# Binder design review: a helical site on a bacterial DUF4376 domain protein

The most distinctive residue of this site is a phenylalanine, the only one among the target residues in contact. It sits on a helix with small alanines, leucines and a histidine nearby, so much of the surface is oily, with polar and charged residues around it. The target is a DUF4376 domain-containing protein from Bacteria, and the binder is a minibinder of 64 residues.

Target sequence: MSIDWTKVVTPADKFEQARERKYQEISQAYKEHVAGSVMTSLGFPMQFDMKDSLMVEGAIKIAQASGATTIYLTDAEDVTHYDIPLADAQTVLLEMSTAFAQAHAKKQLLRDDISEAQTKSDLDSISW

Starting binder sequence: SKDYYEALLERIIDLLERMVEQGSEGVDEKIFEAALNLAEQLDDEELKERVREALRRWRERRRR

The predicted pose of the binder on its target:
């Protein structure tokens, strides 16, 4: 009977497994966050992923090019809001884009913390 | 990556600058604070200065 040392899980191996689990925890929290919505200053929620911002930006640009002064926006609850002035639509676009950038920045900062962690206690202190 | 994040922030600042130039009333100081914090995380002095200048101009237009 012999010990296969290639199958022994060391304390260092267990730490790296904990690091990977924390990385996946943060990645999942980010995905769940950006899959949600942000409440806008116009009082309705908007999906705020990158594609959502691009669609709103495009609608504004088309309206500007055609001389229109309003657009419509369909919110995160599938309710369409008509006759939104372009200035208000720009405010909504800014709020959506900022929410996404903040979520992305938070994810990157937490991933940096995970990479720099040296102990299990360090990892346990990192959360969304 | 940092390049993707920086490009995203530049688009936000471009929009903010245009809204200030247009005299938009839909902008508040919380958005400038968020943009400045994002630029600070990137340690990007040029983007930080653009946000500060836009904020200064926005405040100036409101006093008129």
């Amino acid at each position: 009977m012999s010990i296969d040392w290639t199958k022994v899980v060391t304390p260092a191996d267990k730490f790296e497994q904990a690091r990977e689990r924390k990385y996946q925890e943060i990645s999942q929290a980010y995905k769940e966050h950006v899959a949600g919505s942000v409440m806008t200053s116009l009082g309705f929620p908007m999906q705020f992923d990158m594609k959502d911002s691009l669609m709103v930006e495009g609608a504004i640009k088309i309206a500007q090019a055609s001389g229109a002064t309003t657009i419509y926006l369909t919110d995160a609850e599938d309710v369409t809001h008509y006759d939104i002035p372009l200035a208000d639509a720009q405010t909504v676009l800014l709020e959506m884009s900022t929410a996404f950038a903040q979520a992305h920045a938070k994810k990157q900062l937490l991933r940096d913390d995970i990479s720099e962690a040296q102990t299990k206690s360090d990892l346990d202190s990192i959360s969304w | 990556s940092k390049d993707y994040y920086e490009a995203l922030l530049e688009r936000i600042i471009d929009l903010l600058e245009r809204m200030v130039e247009q005299g938009s009333e839909g902008v508040d100081e919380k958005i400038f604070e968020a943009a400045l914090n994002l630029a600070e995380q990137l340690d990007d002095e040029e983007l930080k200065e653009r946000v500060r200048e836009a904020l200064r101009r926005w405040r100036e237009r409101r006093r008129r």

That phenylalanine is the target's F100. In the starting model, the binder's first helix lays Y4 and L8 against it. Further along, R11 forms a salt bridge with the target's E57, I12 meets S97, and L15 and M19 cover L94 and its neighbors. The second helix adds I31, L38 and Q41. All the structures and binding results here were computed; nothing was measured in a laboratory.

Each trial below altered the running best, meaning the best design up to that point.

## Trial 1: L8Y + L15A + L38F

Three mutations were made to the starting design. In helix 1, L8 touched the target's M50, F100 and A101, and L15 touched Q90, L93 and L94. In helix 2, L38 rested on A101 and Q102. By the model, the variant was less likely to bind, and the running best stayed. No reliable placement on the target emerged, so new contacts can't be read. One likely factor is L15A, which trims away oily surface facing two leucines, but the mutations were not separated.

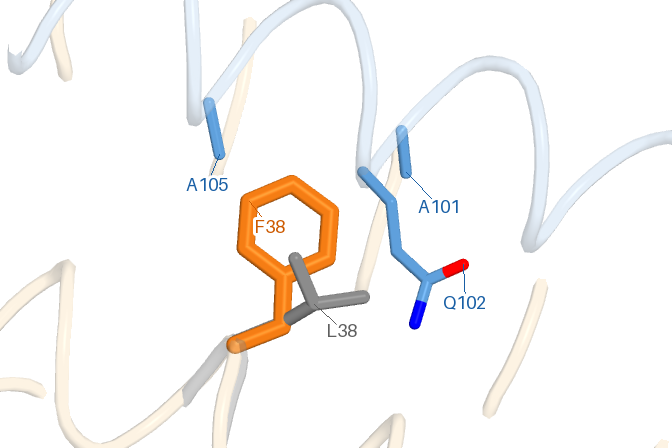
L38F laid onto the earlier design's pose, near target residues A101, Q102 and A105, with the old side chain gray, the new one orange and the target blue. Throughout, dashed lines are the polar contacts of just the one model drawn; a bond that most other predictions lack is treated as absent in the text.

## Trial 2: Q22F + L38F

Q22, near the end of helix 1, made only slight contact with Q90, while L38 sat against A101 and Q102. Computed binding went down sharply, and the starting design was kept. The model could not settle on a binding position. A bulky ring at 38 may crowd the small A101, though Q22F could equally be to blame.

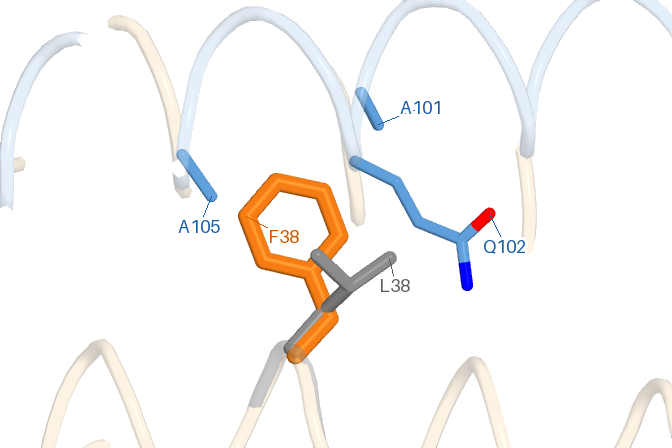
L38F laid onto the earlier design's pose, beside target residues A101, Q102 and A105.

## Trial 3: R11Y

This single mutation replaced the helix 1 arginine that paired with the target's E57. The result was a predicted loss, and the running best was unchanged. No dependable pose was found. Tyrosine carries no positive charge to offset E57's negative one, which probably accounts for the drop.

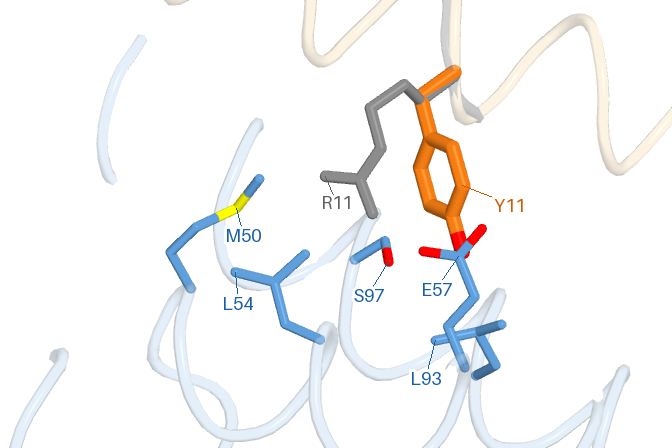
R11Y in helix 1, facing target residues M50, L54, E57, L93 and S97.

## Trial 4: Y4F + M19I + I31T

In helix 1, Y4 touched M50, F100 and H104, and M19 touched Q90, T91 and L94. In helix 2, I31 rested on L94. The model saw essentially no change, so the starting design remained the running best. F4 kept all three contacts, I19 kept Q90 and L94 but lost T91, and T31 still reached L94, as did L16. The contacts alone don't show whether one mutation offset another.

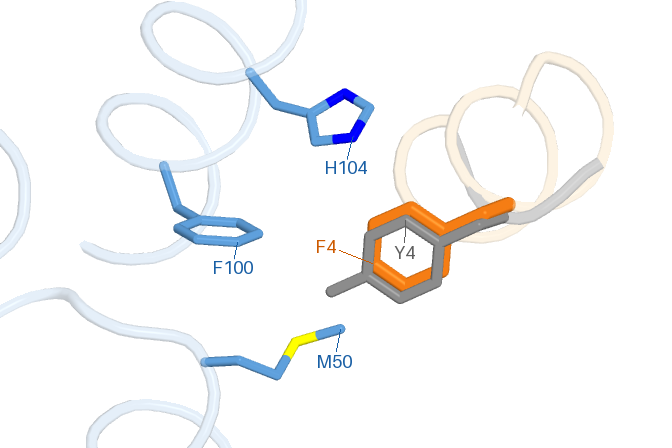
Y4F in helix 1, against target residues M50, F100 and H104.

## Trial 5: L8F + L16D

L8 lay on M50, F100 and A101, and L16, also in helix 1, lightly grazed L94. The variant was far less likely to bind, by the model, and was not carried forward. Its position on the target was unresolved. L16D places a negative charge near an oily leucine, a plausible cause, but L8F was changed at the same time.

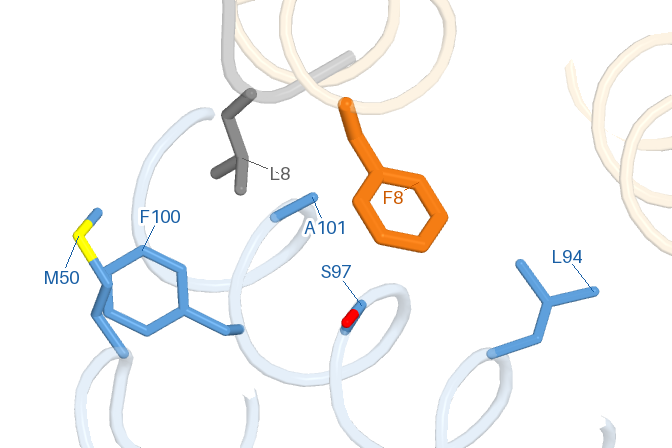
L8F in helix 1, near target residues M50, L94, S97, F100 and A101.

## Trial 6: I12Y + A34N

I12, midway along helix 1, touched S97. A34, in helix 2, only brushed T98 and Q102. Computed binding fell a long way, leaving the running best in place. No trustworthy contacts were predicted. Both mutations bring in larger, more polar side chains, which may fit poorly in this part of the interface; which one mattered more is unknown.

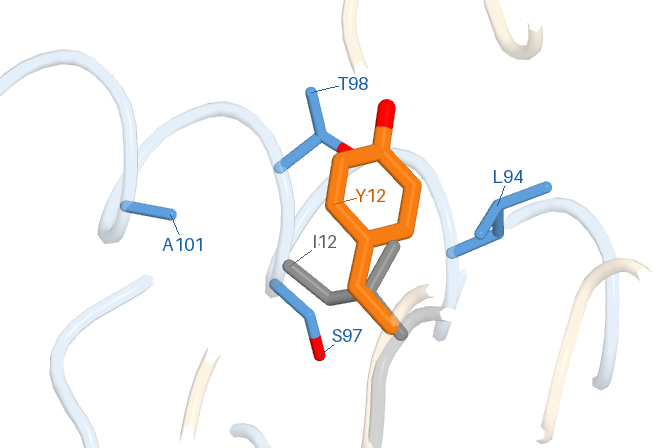
I12Y laid onto the earlier design's pose, near target residues L94, S97, T98 and A101.

## Trial 7: Y4F + M19I

Here the two helix 1 mutations were made without I31T. As before, Y4 touched M50, F100 and H104, and M19 touched Q90, T91 and L94. The model gave a predicted gain, and this variant became the running best. F4 held F100 and H104, and I19 held Q90 and L94. Elsewhere, I31 reached E95, and Q41's side chain hydrogen-bonded to the backbone of A105. Losing tyrosine's hydroxyl may suit the oily face of F100, though the pair was not split. Set beside Trial 4, the result suggests that I31T had cancelled the benefit.

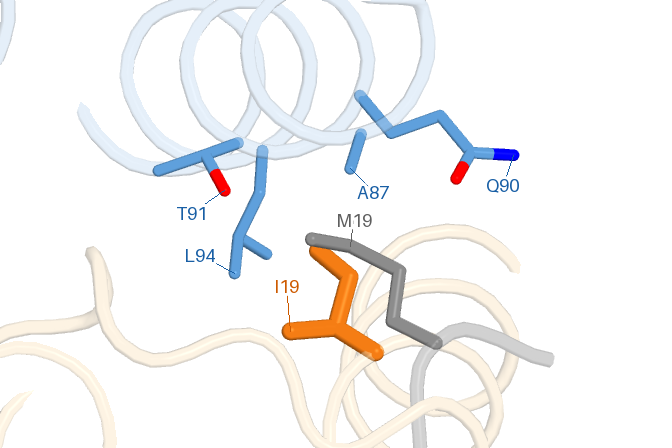
M19I in helix 1, beside target residues A87, Q90, T91 and L94.

## Trial 8: I12Q + S24F + Q41L

I12 touched S97, and S24, in the loop after helix 1, barely met A87 and T91. Q41 hydrogen-bonded to the backbone of A105 and also lay on A105 and L109. The variant was much less likely to bind, by the model, and was set aside. It had no well-defined pose, and with three mutations the old contacts don't single out a cause.

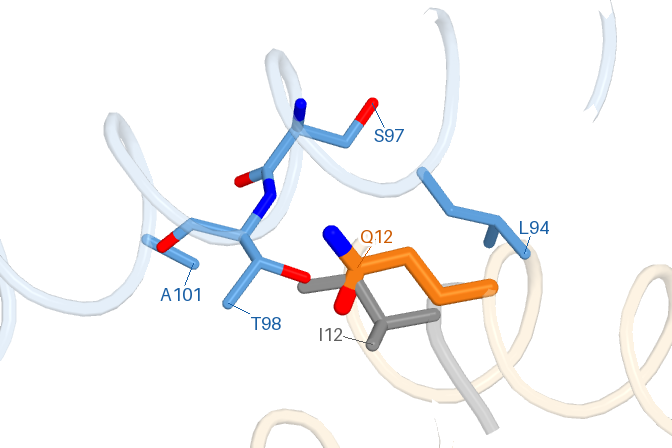
I12Q in helix 1, near target residues L94, S97, T98 and A101.

## Trial 9: L38K

Only the helix 2 leucine against A101 and Q102 was changed. This brought a large predicted loss, and the running best stood. The model lost its confident placement. Trading an oily side chain for a charged one beside A101 is the likely reason.

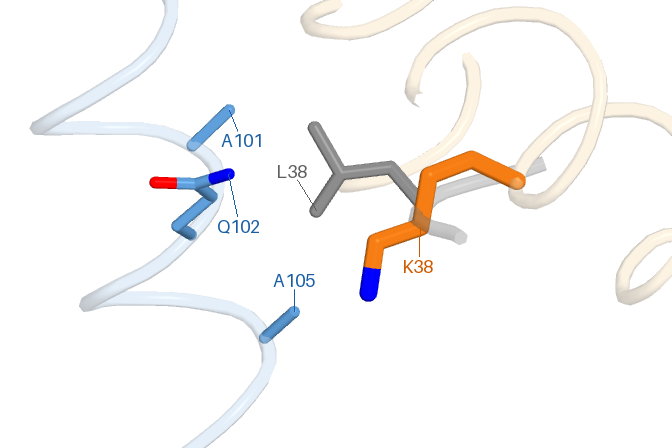
L38K in helix 2, facing target residues A101, Q102 and A105.

## Trial 10: F4Y + L8I + L38F

F4 touched F100 and H104, L8 touched F100 and A101, and L38 touched A101 and Q102. The first mutation restored the starting residue at position 4. Computed binding dropped steeply, and nothing was carried forward. No usable pose was returned. All three positions line the area around F100 and A101, so their effects can't be told apart.

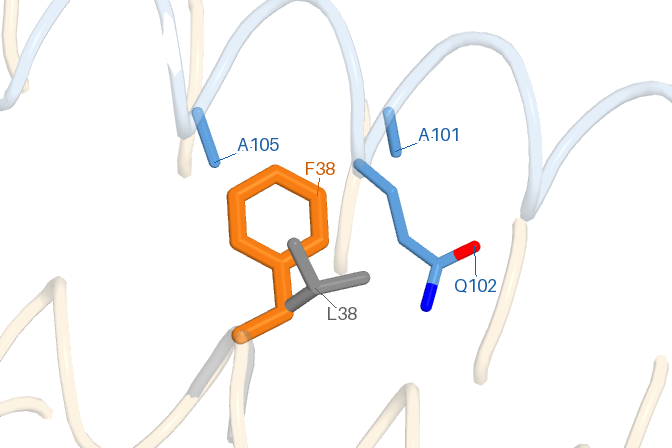
L38F laid onto the earlier design's pose, near target residues A101, Q102 and A105.

## Trial 11: Q22N + Q41I

Q22 slightly touched Q90. Q41 hydrogen-bonded to the backbone of A105 and rested on A105 and L109. By the model, this pair was far less likely to bind, so the running best held. The predicted placement was unreliable, and the earlier contacts don't show which mutation was responsible.

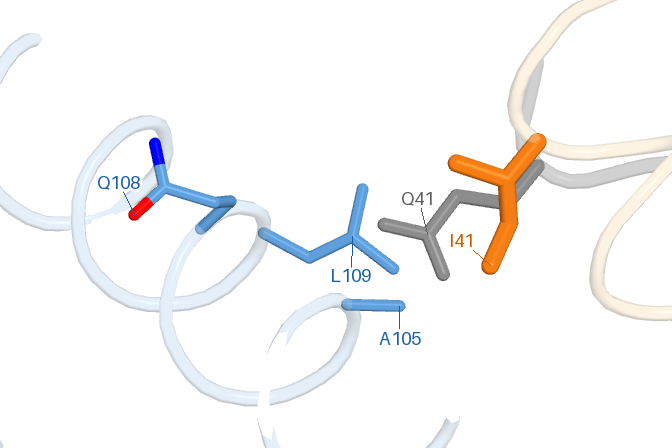
Q41I in helix 2, near target residues A105, Q108 and L109.

## Trial 12: Q41Y

The same helix 2 glutamine, with its hydrogen bond to the backbone of A105 and its contacts with A105 and L109, was changed alone. A large predicted loss followed, and the mutation was dropped. No firm pose was found. Tyrosine's much bulkier ring may be too large for this spot.

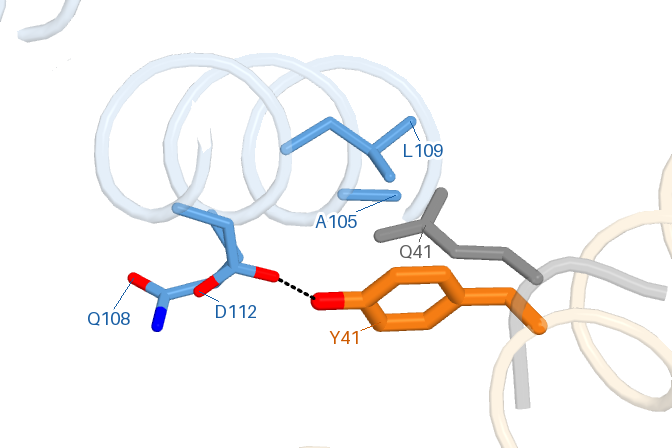
Q41Y in helix 2, beside target residues A105, Q108, L109 and D112.

## Trial 13: S24N + D28P + A35L

S24, in the loop, barely met A87 and T91. D28, in the same loop, and A35, in helix 2, had no steady contact with the target. Computed binding went up by a large margin, and this became the running best. N24's side chain hydrogen-bonded to the backbone of A87 and to T91. P28 touched S41 and E95, L35 met T98, and V27 gained contact with L94. The likely reason is that side chains which had done little now engaged the target, but the three shares are unknown.

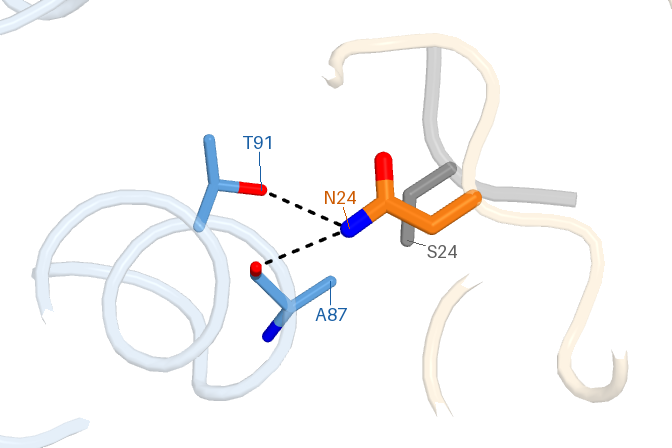
S24N in the loop after helix 1, near target residues A87 and T91.

## Trial 14: Q41I + K48R

Q41 hydrogen-bonded to the backbone of A105 and touched that residue. K48, in helix 3, had no steady contact. The prediction was practically level, and the running best was retained. I41 gave up the hydrogen bond but rested on L109; R48 still touched nothing. An oily contact may have made up for the lost polar one.

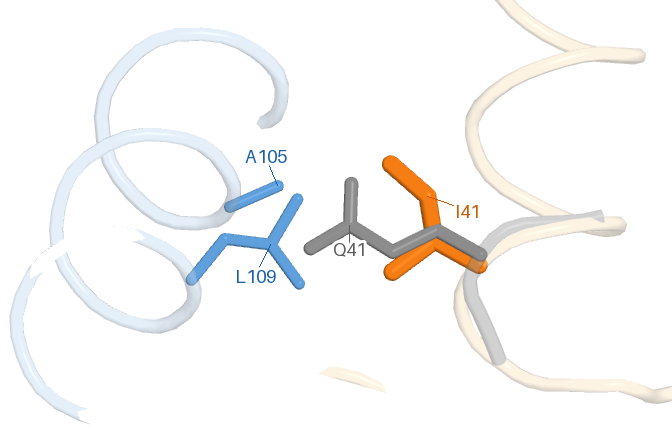
Q41I in helix 2, near target residues A105 and L109.

## Trial 15: I12Q + I19Q + V27R

I12 touched S97, I19 touched Q90 and L94, and the loop's V27 touched L94. The model made this variant far less likely to bind, and the running best was kept. No confident arrangement remained. Three oily side chains had become polar or charged, two of them beside L94, which probably weakened the fit.

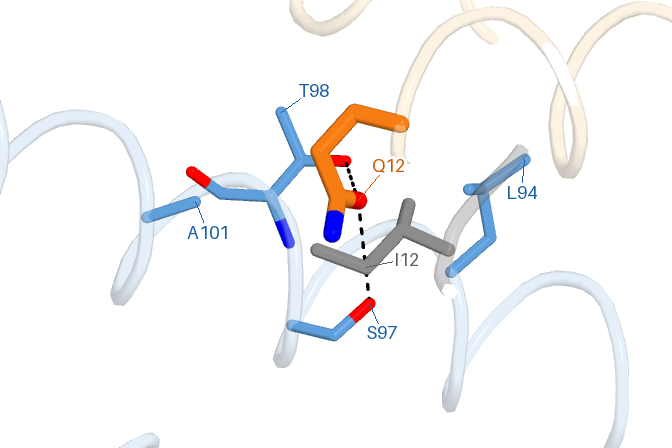
I12Q in helix 1, near target residues L94, S97, T98 and A101.

## Trial 16: P28K + A34G + L38M

P28 touched S41 and E95, A34 skimmed T98 and Q102, and L38 rested on A101 and Q102. Computed binding went down heavily, and none of the three was carried forward. The pose was not dependable. The contacts don't identify the cause.

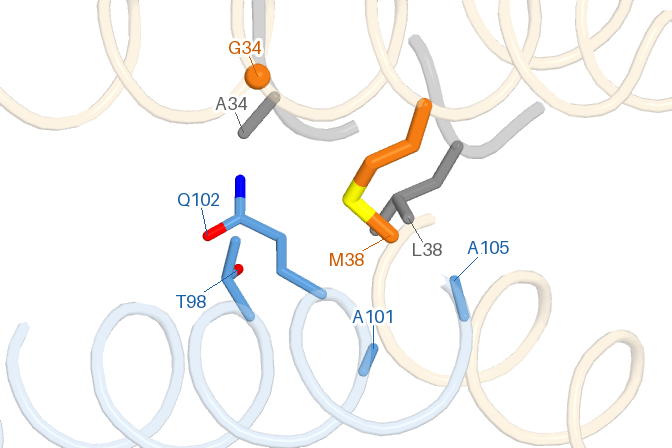
L38M and A34G in helix 2, near target residues T98, A101, Q102 and A105.

## Trial 17: Y5L

Y5, near the start of helix 1, touched H104 and A105. Changed alone, it gave a clear predicted gain, and the variant became the running best. L5 kept both contacts and added A101. A smaller, wholly oily side chain probably suits the two alanines better.

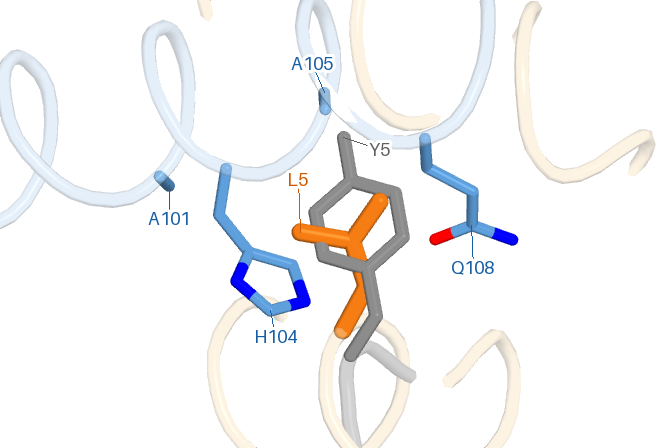
Y5L in helix 1, against target residues A101, H104, A105 and Q108.

## Trial 18: L5P + I12F + L35Y

L5 touched A101, H104 and A105; I12 touched S97; L35 touched T98. The variant was much less likely to bind, by the model, and the running best stayed. P5 touched only Q108, while F4 lost M50 and F100. F12 actually gained M50, F100 and A101, and Y35 hydrogen-bonded to T98. Proline tends to disrupt helices, so L5P may have disturbed this end, but the other two mutations can't be cleared.

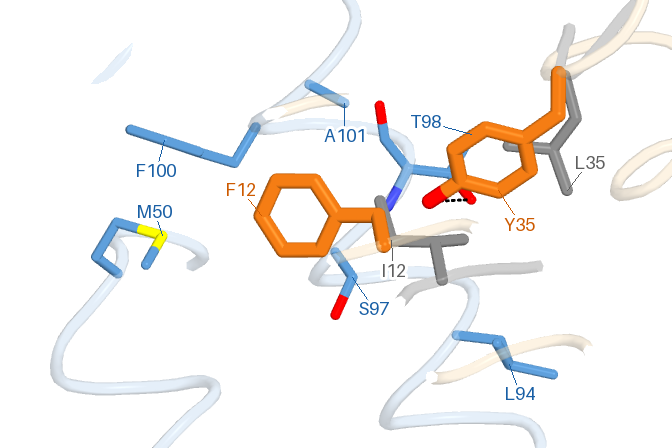
I12F and L35Y, near target residues M50, L94, S97, T98, F100 and A101.

## Trial 19: N24G + Q41I + L47F

N24 hydrogen-bonded to the backbone of A87 and to T91. Q41 hydrogen-bonded to the backbone of A105 and touched A105 and L109. L47, in helix 3, had no steady contact. The model called it a near tie, and the running best was not replaced. G24 and F47 touched nothing steadily, and I41 only grazed L109. L42 gained A105, but F4, L5 and V27 each lost a contact. Why so many losses cost so little is not explained by the contacts.

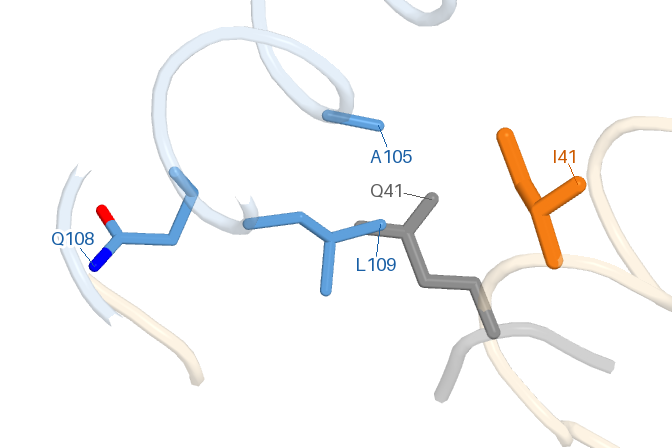
Q41I in helix 2, near target residues A105, Q108 and L109.

## The best design

The overall best was the variant from Trial 17, which carries Y4F, Y5L, M19I, S24N, D28P and A35L. Its predicted binding was far better than that of the starting design.

Final binder sequence: SKDFLEALLERIIDLLERIVEQGNEGVPEKIFEALLNLAEQLDDEELKERVREALRRWRERRRR

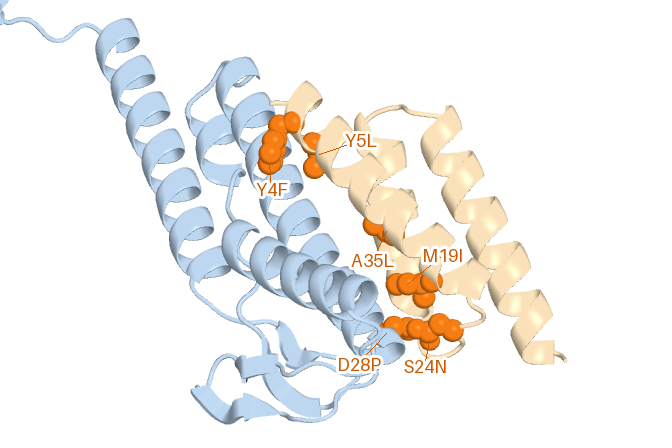
The whole final complex, with the target pale blue, the binder pale orange and the side chains that differ from the start shown as orange spheres.

## What this target wants from a binder

The predictions favor an oily helix 1 face against the target's F100, A101 and L94. Position 4 did well as phenylalanine, alongside M19I. Position 5 has the clearest support, because leucine beat tyrosine on its own. Leucine at 8 and isoleucine at 12 survived every challenge, but always in combinations, so their individual importance is likely rather than shown. Leucines at 15 and 16 have similar, thinner support.

Position 11 wants a positive charge for E57; tyrosine there, tested alone, lost predicted binding.

In helix 2, position 38 favors leucine. Lysine failed alone, while phenylalanine and methionine failed only in company. Isoleucine at 31 looks better than threonine. Position 41 accepts glutamine or, in the later designs, isoleucine, but tyrosine failed in an earlier one.

Asparagine at 24, proline at 28 and leucine at 35 arrived together with a large predicted gain. Their separate worth is open, and glycine at 24 was tolerated in one combination.

The predictions advise against charge at position 38 and a bulky ring at 41. They also give reason for caution, though not proof, about polar replacements along the oily face of helix 1 and proline at position 5.